User: The target is a methyltransferase type 11 domain-containing protein from Actinomycetes.

Target sequence: MSVRHRLFAAMYDTLSASVERRELSPRRARLLSPLAGTVVDVGAGTGANLRHFRHADRVILVEPDPYMRARLRARLGESPVPVEVSDADAEHLPLPDGTADAVVFTLVLCSVPDQRLALLEARRVLKPGGTLAVLEHVRGQGRAARWQDRLDGLWGRCVAPGCHLNRNTVASIGEGGFEFTEVSRLEAPAVALATPIIAGTAVKRSEP

Starting antibody Fv, numbered sequentially along each chain: VH: QVQLQESGAEVMKPGASVKISCKATGYDSTFYLREWVKQRPGHGLEWIGEILPIFSIAYYNEKFKGKATFTADTSSNTAYMQLSSLTSEDSAVYYCARSTSGFDYWGQGTTLTVSS VL: DIELTQSPATLSVTPGDSVSLSCRASQSVSNFLHWYQQKSHESPRLLIKYASTLESGIPSRFSGSGSGTDFTLSINSVETEDFGMYFCQQIYGDEITFGGGTKLEIK

Folding the sequences together gives this model.
């Protein structure tokens, strides 16, 4: 790994903290605070969502990476609602059919092995009328997509291992049998974060 | 505050090369695309291309391939455009700009005159 | 390349008038269309991004609308400082292009 790549990662961490504070955290708050009942936070990572769950009865935090879970457990006190941690993954959620009121994906669908399987699992555990909540990088159009393709390899090696900047996650959500009820879009705040992000809620379609 | 400062006006002979600089201050320019734009008197704006300074990855408008070459010095927050084999058609004002959602900050412009 | 055609080429108005400037793309650019103002002897200034989003610091008398191929920049109650050139720009295609411009001048 070159010195330039290590400098990129370090400088990106600083820029990312600013973008999280200015752009993402307010969007997490809007997305997550209304969620009620049993909520599943898929790919909870290091706990960026914790303080934003305001009305849930409980949150199941799913994170298969033991390093991420250790950092998550250190931050559980930030949650104003009951939380529990699971070592399951997105393709095998630790809930019976039709028991969750909401399933949450925030910046995780870019890195799951198979988006289709993850979305089928979310559909399985959601109650009828349950909410899929997403905050995700998505493939842009034209020039944005071109730069996403050029930078995808560096992103996966240096910033978010296994993550792909250029996935068509909106299409995947639709193909998984979900229909957006509310969605907003953040275009490119900087080139290194020049990935469009959507934030929104979706519901199961009655029929696939 | 964000500022882009270009090098001063140039008078050049046909066939020469020129290198225009664009120094960024007030932000870390490493992760932002730097754009180059040409404006001839009485003409509109022509996009020349862009560079991502951290990796020196450039994309050129096809019309300017072989004419323009971009480089960047991340330690000085300075991007450069070299124009080669100058002709009277290259006489113009050249702008650099920062690209985010749009070109939100522009340099003051560098006037290039190529006299035969 | 995606060609942008601006009309009219020149628009002569009295301060206080409201005006609309047109930009037409040769193919759809979705909402990836920006507007710039350039006053005499100055650099361009970003006014509107993504067809309709007002840039920070730009007066609210400026607005933008449209998507796809037809876009409009509107100035409600033109002020003396608004005279100059206006350019549209698309950032959808492989290569960025600008329109030819509309000159807004005092009548």
């Amino acid at each position: 790994m070159s010195v330039r790549h290590r400098l990129f990662a370090a400088m990106y961490d600083t820029l990312s903290a600013s973008v999280e504070r200015r752009e993402l955290s307010p969007r997490r708050a809007r997305l997550l605070s209304p969620l009620a009942g049993t909520v599943v936070d898929v790919g909870a990572g290091t706990g960026a969502n914790l303080r934003h769950f305001r009305h849930a009865d409980r949150v199941i935090l799913v994170e298969p990476d033991p390093y991420m879970r250790a950092r998550l457990r250190a931050r559980l006190g930030e949650s104003p609602v009951p939380v529990e941690v699971s070592d399951a993954d997105a393709e095998h959620l630790p809930l019976p059919d039709g028991t969750a009121d909401a399933v949450v994906f925030t910046l995780v669908l870019c890195s799951v092995p198979d988006q289709r399987l993850a979305l089928l699992e979310a559909r399985r555990v959601l109650k009828p009328g349950g909410t899929l909540a997403v905050l995700e990088h998505v493939r842009g159009q034209g020039r944005a997509a071109r730069w996403q393709d050029r930078l995808d390899g560096l992103w996966g090696r240096c910033v978010a291992p296994g993550c792909h900047l250029n996935r068509n996650t909106v299409a995947s959500i639709g193909e998984g049998g979900f229909e957006f009820t509310e969605v907003s879009r953040l275009e490119a705040p900087a080139v290194a974060l020049a990935t469009p992000i959507i934030a929104g809620t979706a519901v199961k379609r009655s029929e696939p | 505050q964000v500022q882009l400062q270009e090098s001063g006006a140039e008078v050049m002979k046909p066939g020469a090369s020129v290198k225009i600089s664009c120094k960024a201050t007030g932000y870390d320019s490493t992760f932002y695309l730097r754009e180059w734009v040409k404006q001839r008197p009485g003409h509109g704006l022509e996009w020349i291309g862009e560079i991502l300074p951290i990796f020196s990855i450039a994309y050129y408008n096809e019309k300017f391939k072989g004419k323009a070459t971009f480089t960047a010095d991340t330690s000085s927050n300075t991007a450069y455009m070299q124009l080669s084999s100058l002709t009277s058609e290259d006489s113009a004002v050249y702008y650099c700009a920062r690209s985010t959602s749009g070109f939100d900050y522009w340099g003051q412009g560098t006037t290039l005159t190529v006299s035969s | 390349d995606i060609e942008l055609t601006q009309s009219p080429a020149t628009l002569s108005v009295t301060p206080g008038d409201s005006v609309s400037l047109s930009c037409r793309a040769s193919q759809s650019v979705s909402n990836f269309l920006h507007w710039y103002q350039q006053k005499s002897h100055e650099s361009p200034r970003l006014l509107i991004k993504y067809a309709s989003t007002l840039e920070s610091g730009i007066p609210s008398r400026f607005s933008g609308s449209g998507s796809g191929t037809d876009f409009t920049l509107s100035i409600n109650s033109v002020e003396t400082e608004d005279f100059g050139m206006y350019f549209c720009q698309q950032i959808y295609g492989d290569e960025i292009t600008f329109g030819g411009g509309t000159k807004l001048e005092i009548k």

All structures and binding effects here are computed by a structure prediction model, so they are plausible estimates rather than measurements.

What happens with VH L33N and VL D94L?

Advisor: Predicted binding is greatly reduced. In the starting design, VH L33 in CDR-H1 rests against target W147 and V191, while VL D94 in CDR-L3 holds target R146 through a salt bridge and a backbone hydrogen bond. The candidate has no reliable bound structure, so its contacts are unknown. Putting a polar amide on a hydrophobic patch could be costly, as could losing the charge that pairs with R146.

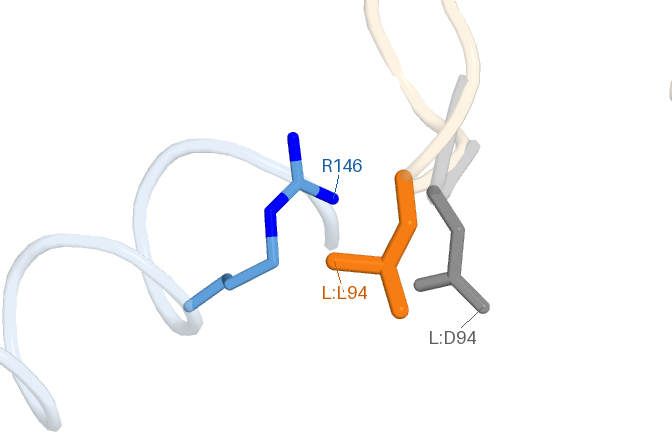
VL D94L is overlaid on the earlier pose near target R146, with the old side chain gray, the new one orange and target residues blue. Throughout, dashed lines are the polar contacts of just the one model drawn; the description keeps to bonds found in a majority of the models.

User: How about VH F55Y with VH T100M?

Advisor: Computed binding goes down sharply, and the antibody cannot be placed with confidence. VH F55 in CDR-H2 normally sits among target R4, H5, F8 and L154, all helical residues. VH T100 in CDR-H3 only grazes target A188 and P189. A hydroxyl may suit the partly hydrophobic F55 site poorly, but the longer methionine could also be responsible.

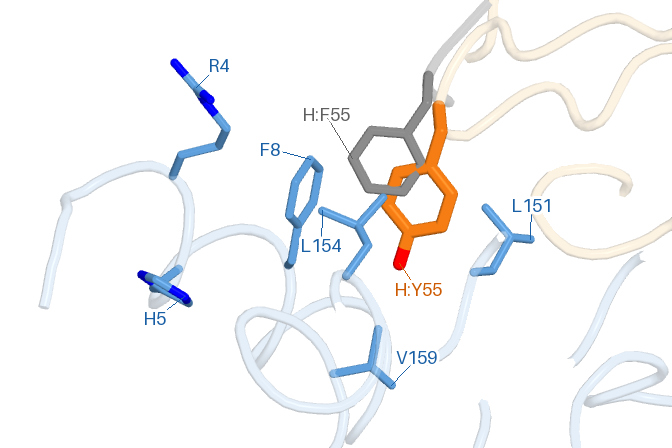
VH F55Y is shown with target R4, H5, F8, L151, L154 and V159.

User: What do VH L33W, VH L52W and VH S101Y do?

Advisor: The modelled interface deteriorates badly. Both leucines contact target W147 and V191, and VH L52 in CDR-H2 also reaches target L151. VH S101 in CDR-H3 just brushes target A188. No dependable pose emerges, but bulky tryptophans side by side could plausibly crowd the patch the leucines share.

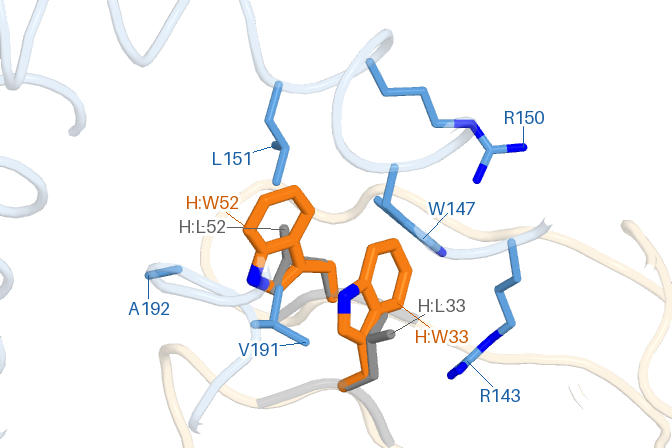
VH L52W and L33W are overlaid on the earlier pose near target W147, L151, V191 and A192.

User: And VH T30Q with VH I54L?

Advisor: Predicted binding is essentially unchanged. VH Q30 in CDR-H1 meets target M11, as the threonine does. VH L54 in CDR-H2 keeps the contact with target F8 and adds a backbone hydrogen bond to target R4, while neighbouring VH F55 loses touch with R4 and H5. The gain and losses may offset each other. The starting design remains the best design so far.

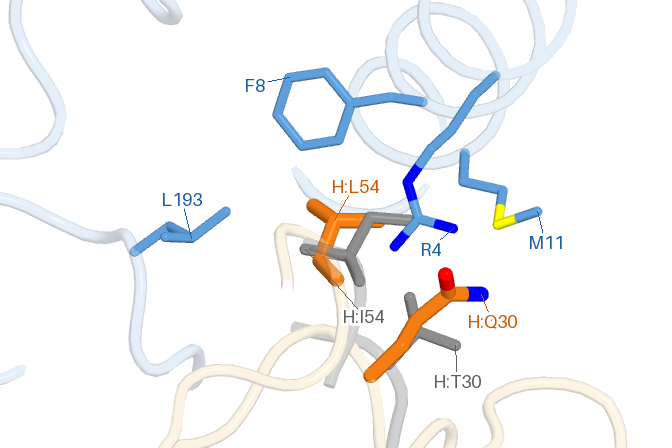
VH I54L and T30Q are shown with target R4, F8, M11 and L193.

User: What about VH E35K, VL I91L and VL Y92E?

Advisor: This combination is expected to reduce affinity greatly, and it yields no trustworthy pose. All these positions lie near target R143. VH E35 forms a salt bridge with it, VL I91 skims it, and VL Y92 makes a backbone hydrogen bond to it while leaning on target Q141 and G142. Lysine would put a positive charge beside the arginine, making repulsion a likely explanation, though the VL edits may contribute.

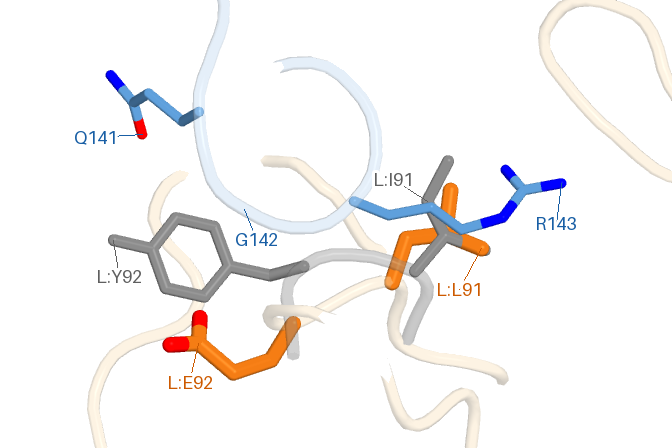
VL Y92E and I91L are overlaid on the earlier pose beside target Q141, G142 and R143.

User: How do VH L33V, VH Y59K and VL Y50D fare?

Advisor: Computed binding falls steeply. With no credible pose, the old contacts are the only guide. Valine may be too short to reach target W147 and V191 as VH L33 does. VH Y59 in CDR-H2 lies along target R146 and R150, and VL Y50 in CDR-L2 against target E187. Both tyrosine edits would bring like charges together.

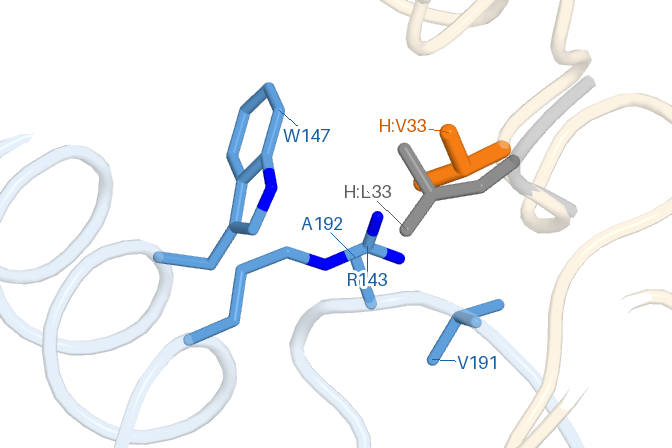
VH L33V is shown with target R143, W147, V191 and A192.

User: What is the effect of VH E35W, VH E50V and VH I54Q?

Advisor: Predicted binding is much reduced, and the binding geometry becomes uncertain. VH E50 in CDR-H2 forms salt bridges with target R143 and R146, and both hydrogen-bonds to and presses against target W147. Replacing it along with VH E35 removes the acidic partners of R143, a plausible cause of the drop. VH I54Q also puts a polar group next to target F8.

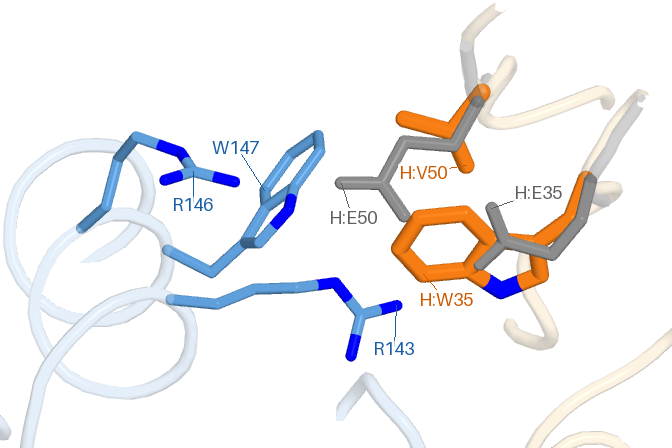
VH E50V and E35W are overlaid on the earlier pose near target R143, R146 and W147.

User: And VH E50Y with VH S101R?

Advisor: The modelled interface deteriorates severely, leaving no clear pose. VH E35 is retained this time, but tyrosine cannot reproduce the salt bridges from VH E50 to target R143 and R146. That suggests the E50 charge matters, although the long, positive arginine at VH 101, near target A188, could do harm of its own.

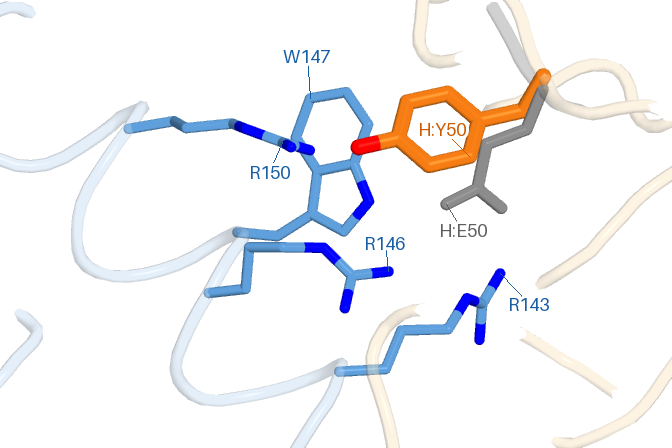
VH E50Y is overlaid on the earlier pose among target R143, R146, W147 and R150.

User: What about VH F55Q, VH Y59K and VH S101I?

Advisor: A large loss of affinity is expected. Glutamine removes the VH F55 ring from beside target F8 and L154, lysine again brings positive charge toward target R146 and R150, and isoleucine adds bulk near target A188. The complex is too uncertain to show which matters most.

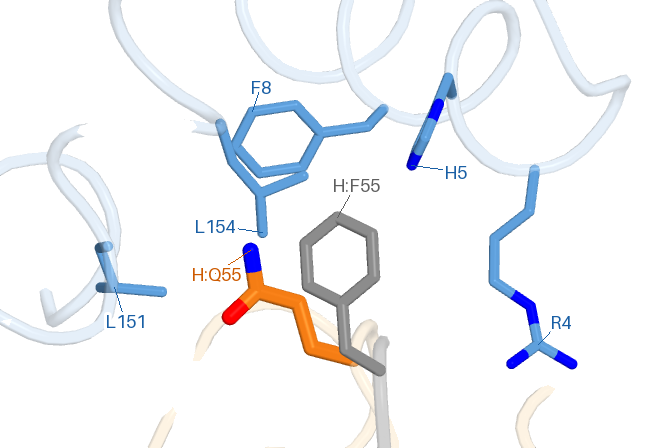
VH F55Q is overlaid on the earlier pose with target R4, H5, F8, L151 and L154.

User: What happens with VH Y59W and VH S101D?

Advisor: Computed binding goes down, though less drastically than in the previous candidate. Tryptophan keeps an aromatic ring at VH 59 but may fit less well along target R146 and R150. Aspartate adds a charge where VH S101 has only a faint contact with target A188. These remain guesses, because the predicted placement is unreliable.

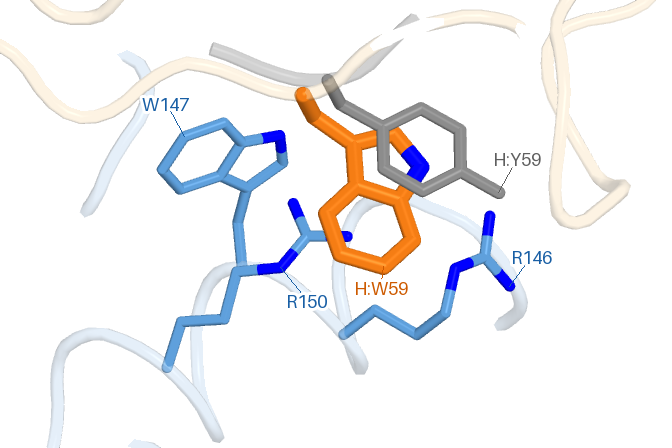
VH Y59W is shown with target R146, W147 and R150.

User: How about VH L33A, VH S101A and VL S30G?

Advisor: Predicted binding is strongly reduced, with no convincing pose. The serines are marginal contacts, VH S101 with target A188 and VL S30 in CDR-L1 with target Q141. Alanine at VH 33, however, could leave a gap against target W147 and V191. Polar, larger and smaller replacements for L33 all accompany big losses, suggesting that leucine fits particularly well, though none is tested alone.

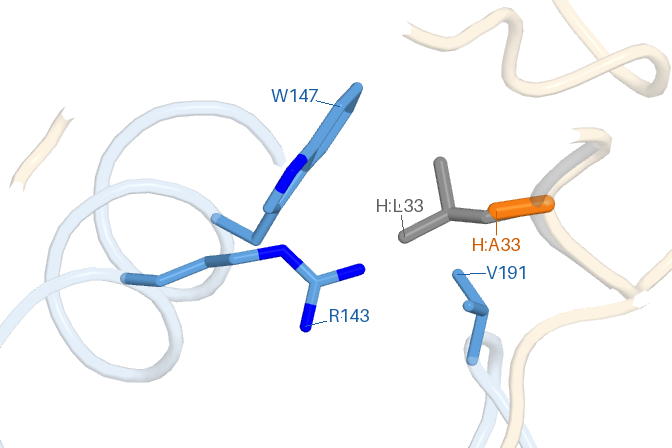
VH L33A is overlaid on the earlier pose near target R143, W147 and V191.

User: And VH Y59N with VL I96V?

Advisor: Computed binding holds about level. VH N59 only brushes target R146, W147 and R150, and VL V96 in CDR-L3 has a lighter contact with target R143 than the isoleucine does. Close packing at these positions therefore seems dispensable, so loss of the Y59 ring alone is unlikely to explain the drops with Y59K. The starting design is still the best design so far.

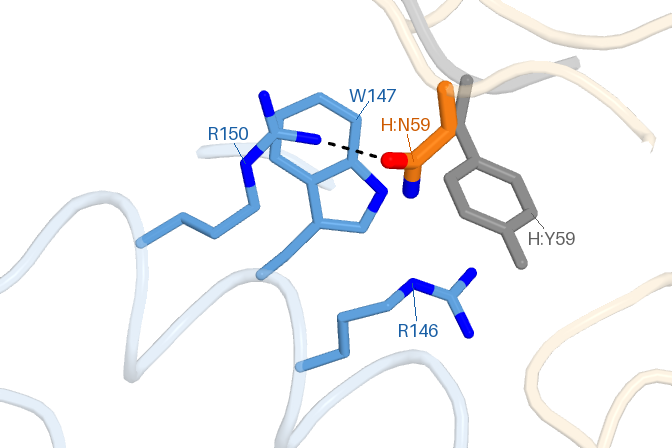
VH Y59N is shown beside target R146, W147 and R150.

User: What do VH Y32F, VL Y92L and VL E95L do?

Advisor: Predicted binding is greatly improved. VH Y32 in CDR-H1 rests on target A190, whereas the phenylalanine only skims A190 and A192. VL L92 gives up target G142 but keeps the Q141 contact and the backbone hydrogen bond to R143, which needs no aromatic ring. VL 95 has no steady target contact before or after.

Elsewhere, VH L33 and L52 gain contact with target A192, and VL F32 with target E187. The more hydrophobic loops may settle into a better fit, but the edited residues' own contacts do not explain the gain, and no single edit can be credited. This becomes the best design so far, and all three edits carry forward.

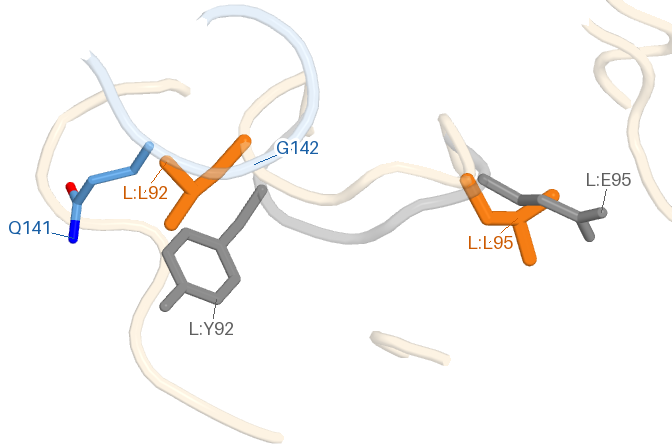
VL Y92L and E95L are shown with target Q141 and G142.

User: On that design, what about VH F55H, VH Y59L and VH T100Y?

Advisor: The modelled interface deteriorates markedly, and no pose is well supported. In the best design so far, VH F55 still nestles among target R4, H5, F8 and L154, VH Y59 contacts target R146, and VH T100 grazes target L193 and A194. Histidine, like tyrosine and glutamine, is more polar than phenylalanine, which fits a hydrophobic preference at VH 55. Added bulk at VH 100 or the leucine at VH 59 could also play a part.

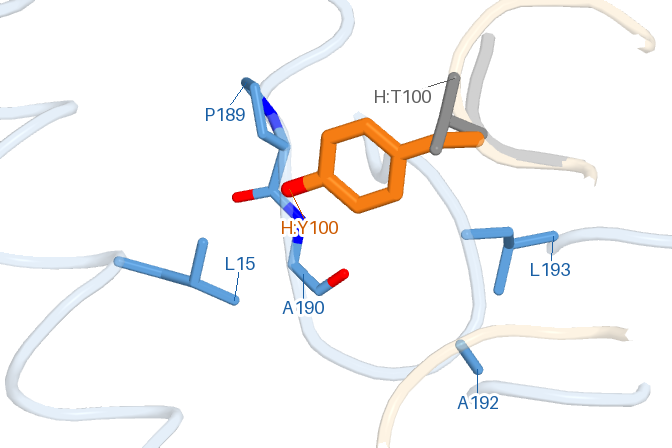
VH T100Y is overlaid on the earlier pose near target L15, P189, A190, A192 and L193.

User: And VH F31V with VH I57L?

Advisor: This pair is expected to enhance affinity. VH F31 in CDR-H1 contacts target L7, F8 and M11, with a backbone hydrogen bond to target A192. Valine keeps all of these except L7 and adds target V191, while VH I54 takes over the L7 contact. VH L57 in CDR-H2 lies against target W147 as the isoleucine does, and neighbouring VH A58 gains a backbone hydrogen bond to target R150. The smaller valine may let the loops sit closer, though either edit could be responsible. Both are kept.

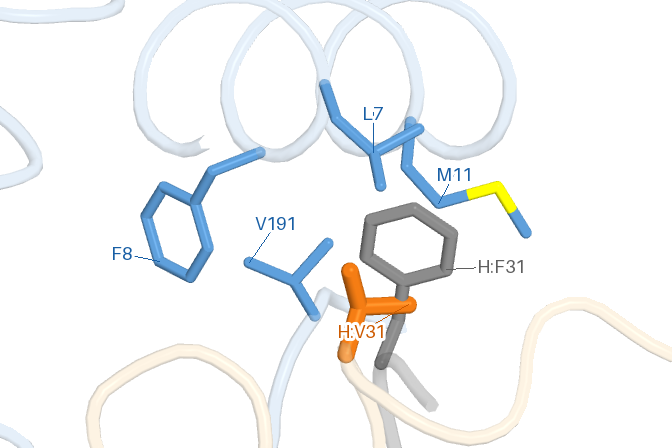
VH F31V is shown with target L7, F8, M11 and V191.

User: Which design is best overall?

Advisor: The candidate just described, which carries VH F31V, Y32F and I57L with VL Y92L and E95L. Its predicted binding is greatly improved over the start, and its interface is modelled with confidence.

Final sequence: VH: QVQLQESGAEVMKPGASVKISCKATGYDSTVFLREWVKQRPGHGLEWIGEILPIFSLAYYNEKFKGKATFTADTSSNTAYMQLSSLTSEDSAVYYCARSTSGFDYWGQGTTLTVSS VL: DIELTQSPATLSVTPGDSVSLSCRASQSVSNFLHWYQQKSHESPRLLIKYASTLESGIPSRFSGSGSGTDFTLSINSVETEDFGMYFCQQILGDLITFGGGTKLEIK

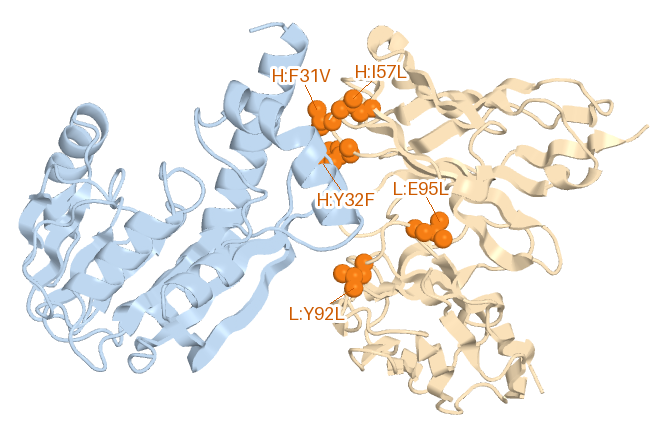
The whole final complex is shown with the target pale blue, the binder pale orange and side chains that differ from the start as orange spheres.

User: What does this target want from a binder?

Advisor: The predictions favor acidic side chains facing target R143 and R146, supplied by VH E35, VH E50 and VL D94, with a hydrogen bond from VH S99 to R143. Beside them, they favor medium-sized aliphatic residues, VH L33, L52 and L57, around target W147, L151 and A192.

The target surface formed by L7, F8, M11, L15 and L154 appears to suit hydrophobic residues: VH V31, F32, I54 and F55. Backbone hydrogen bonds from VH 31 and 33 to target A192, and from VL 92 to target R143, help position the loops in the model. VH 30, 54 and 59 and VL 96 tolerate some substitutions.

The predictions argue against removing the acids, placing positive charge near the target's arginines, resizing VH L33 or making VH F55 more polar. Edits at VH T100 and S101 also appear only in candidates with reduced predicted binding. Since every candidate combines edits, these preferences for individual positions remain inferences.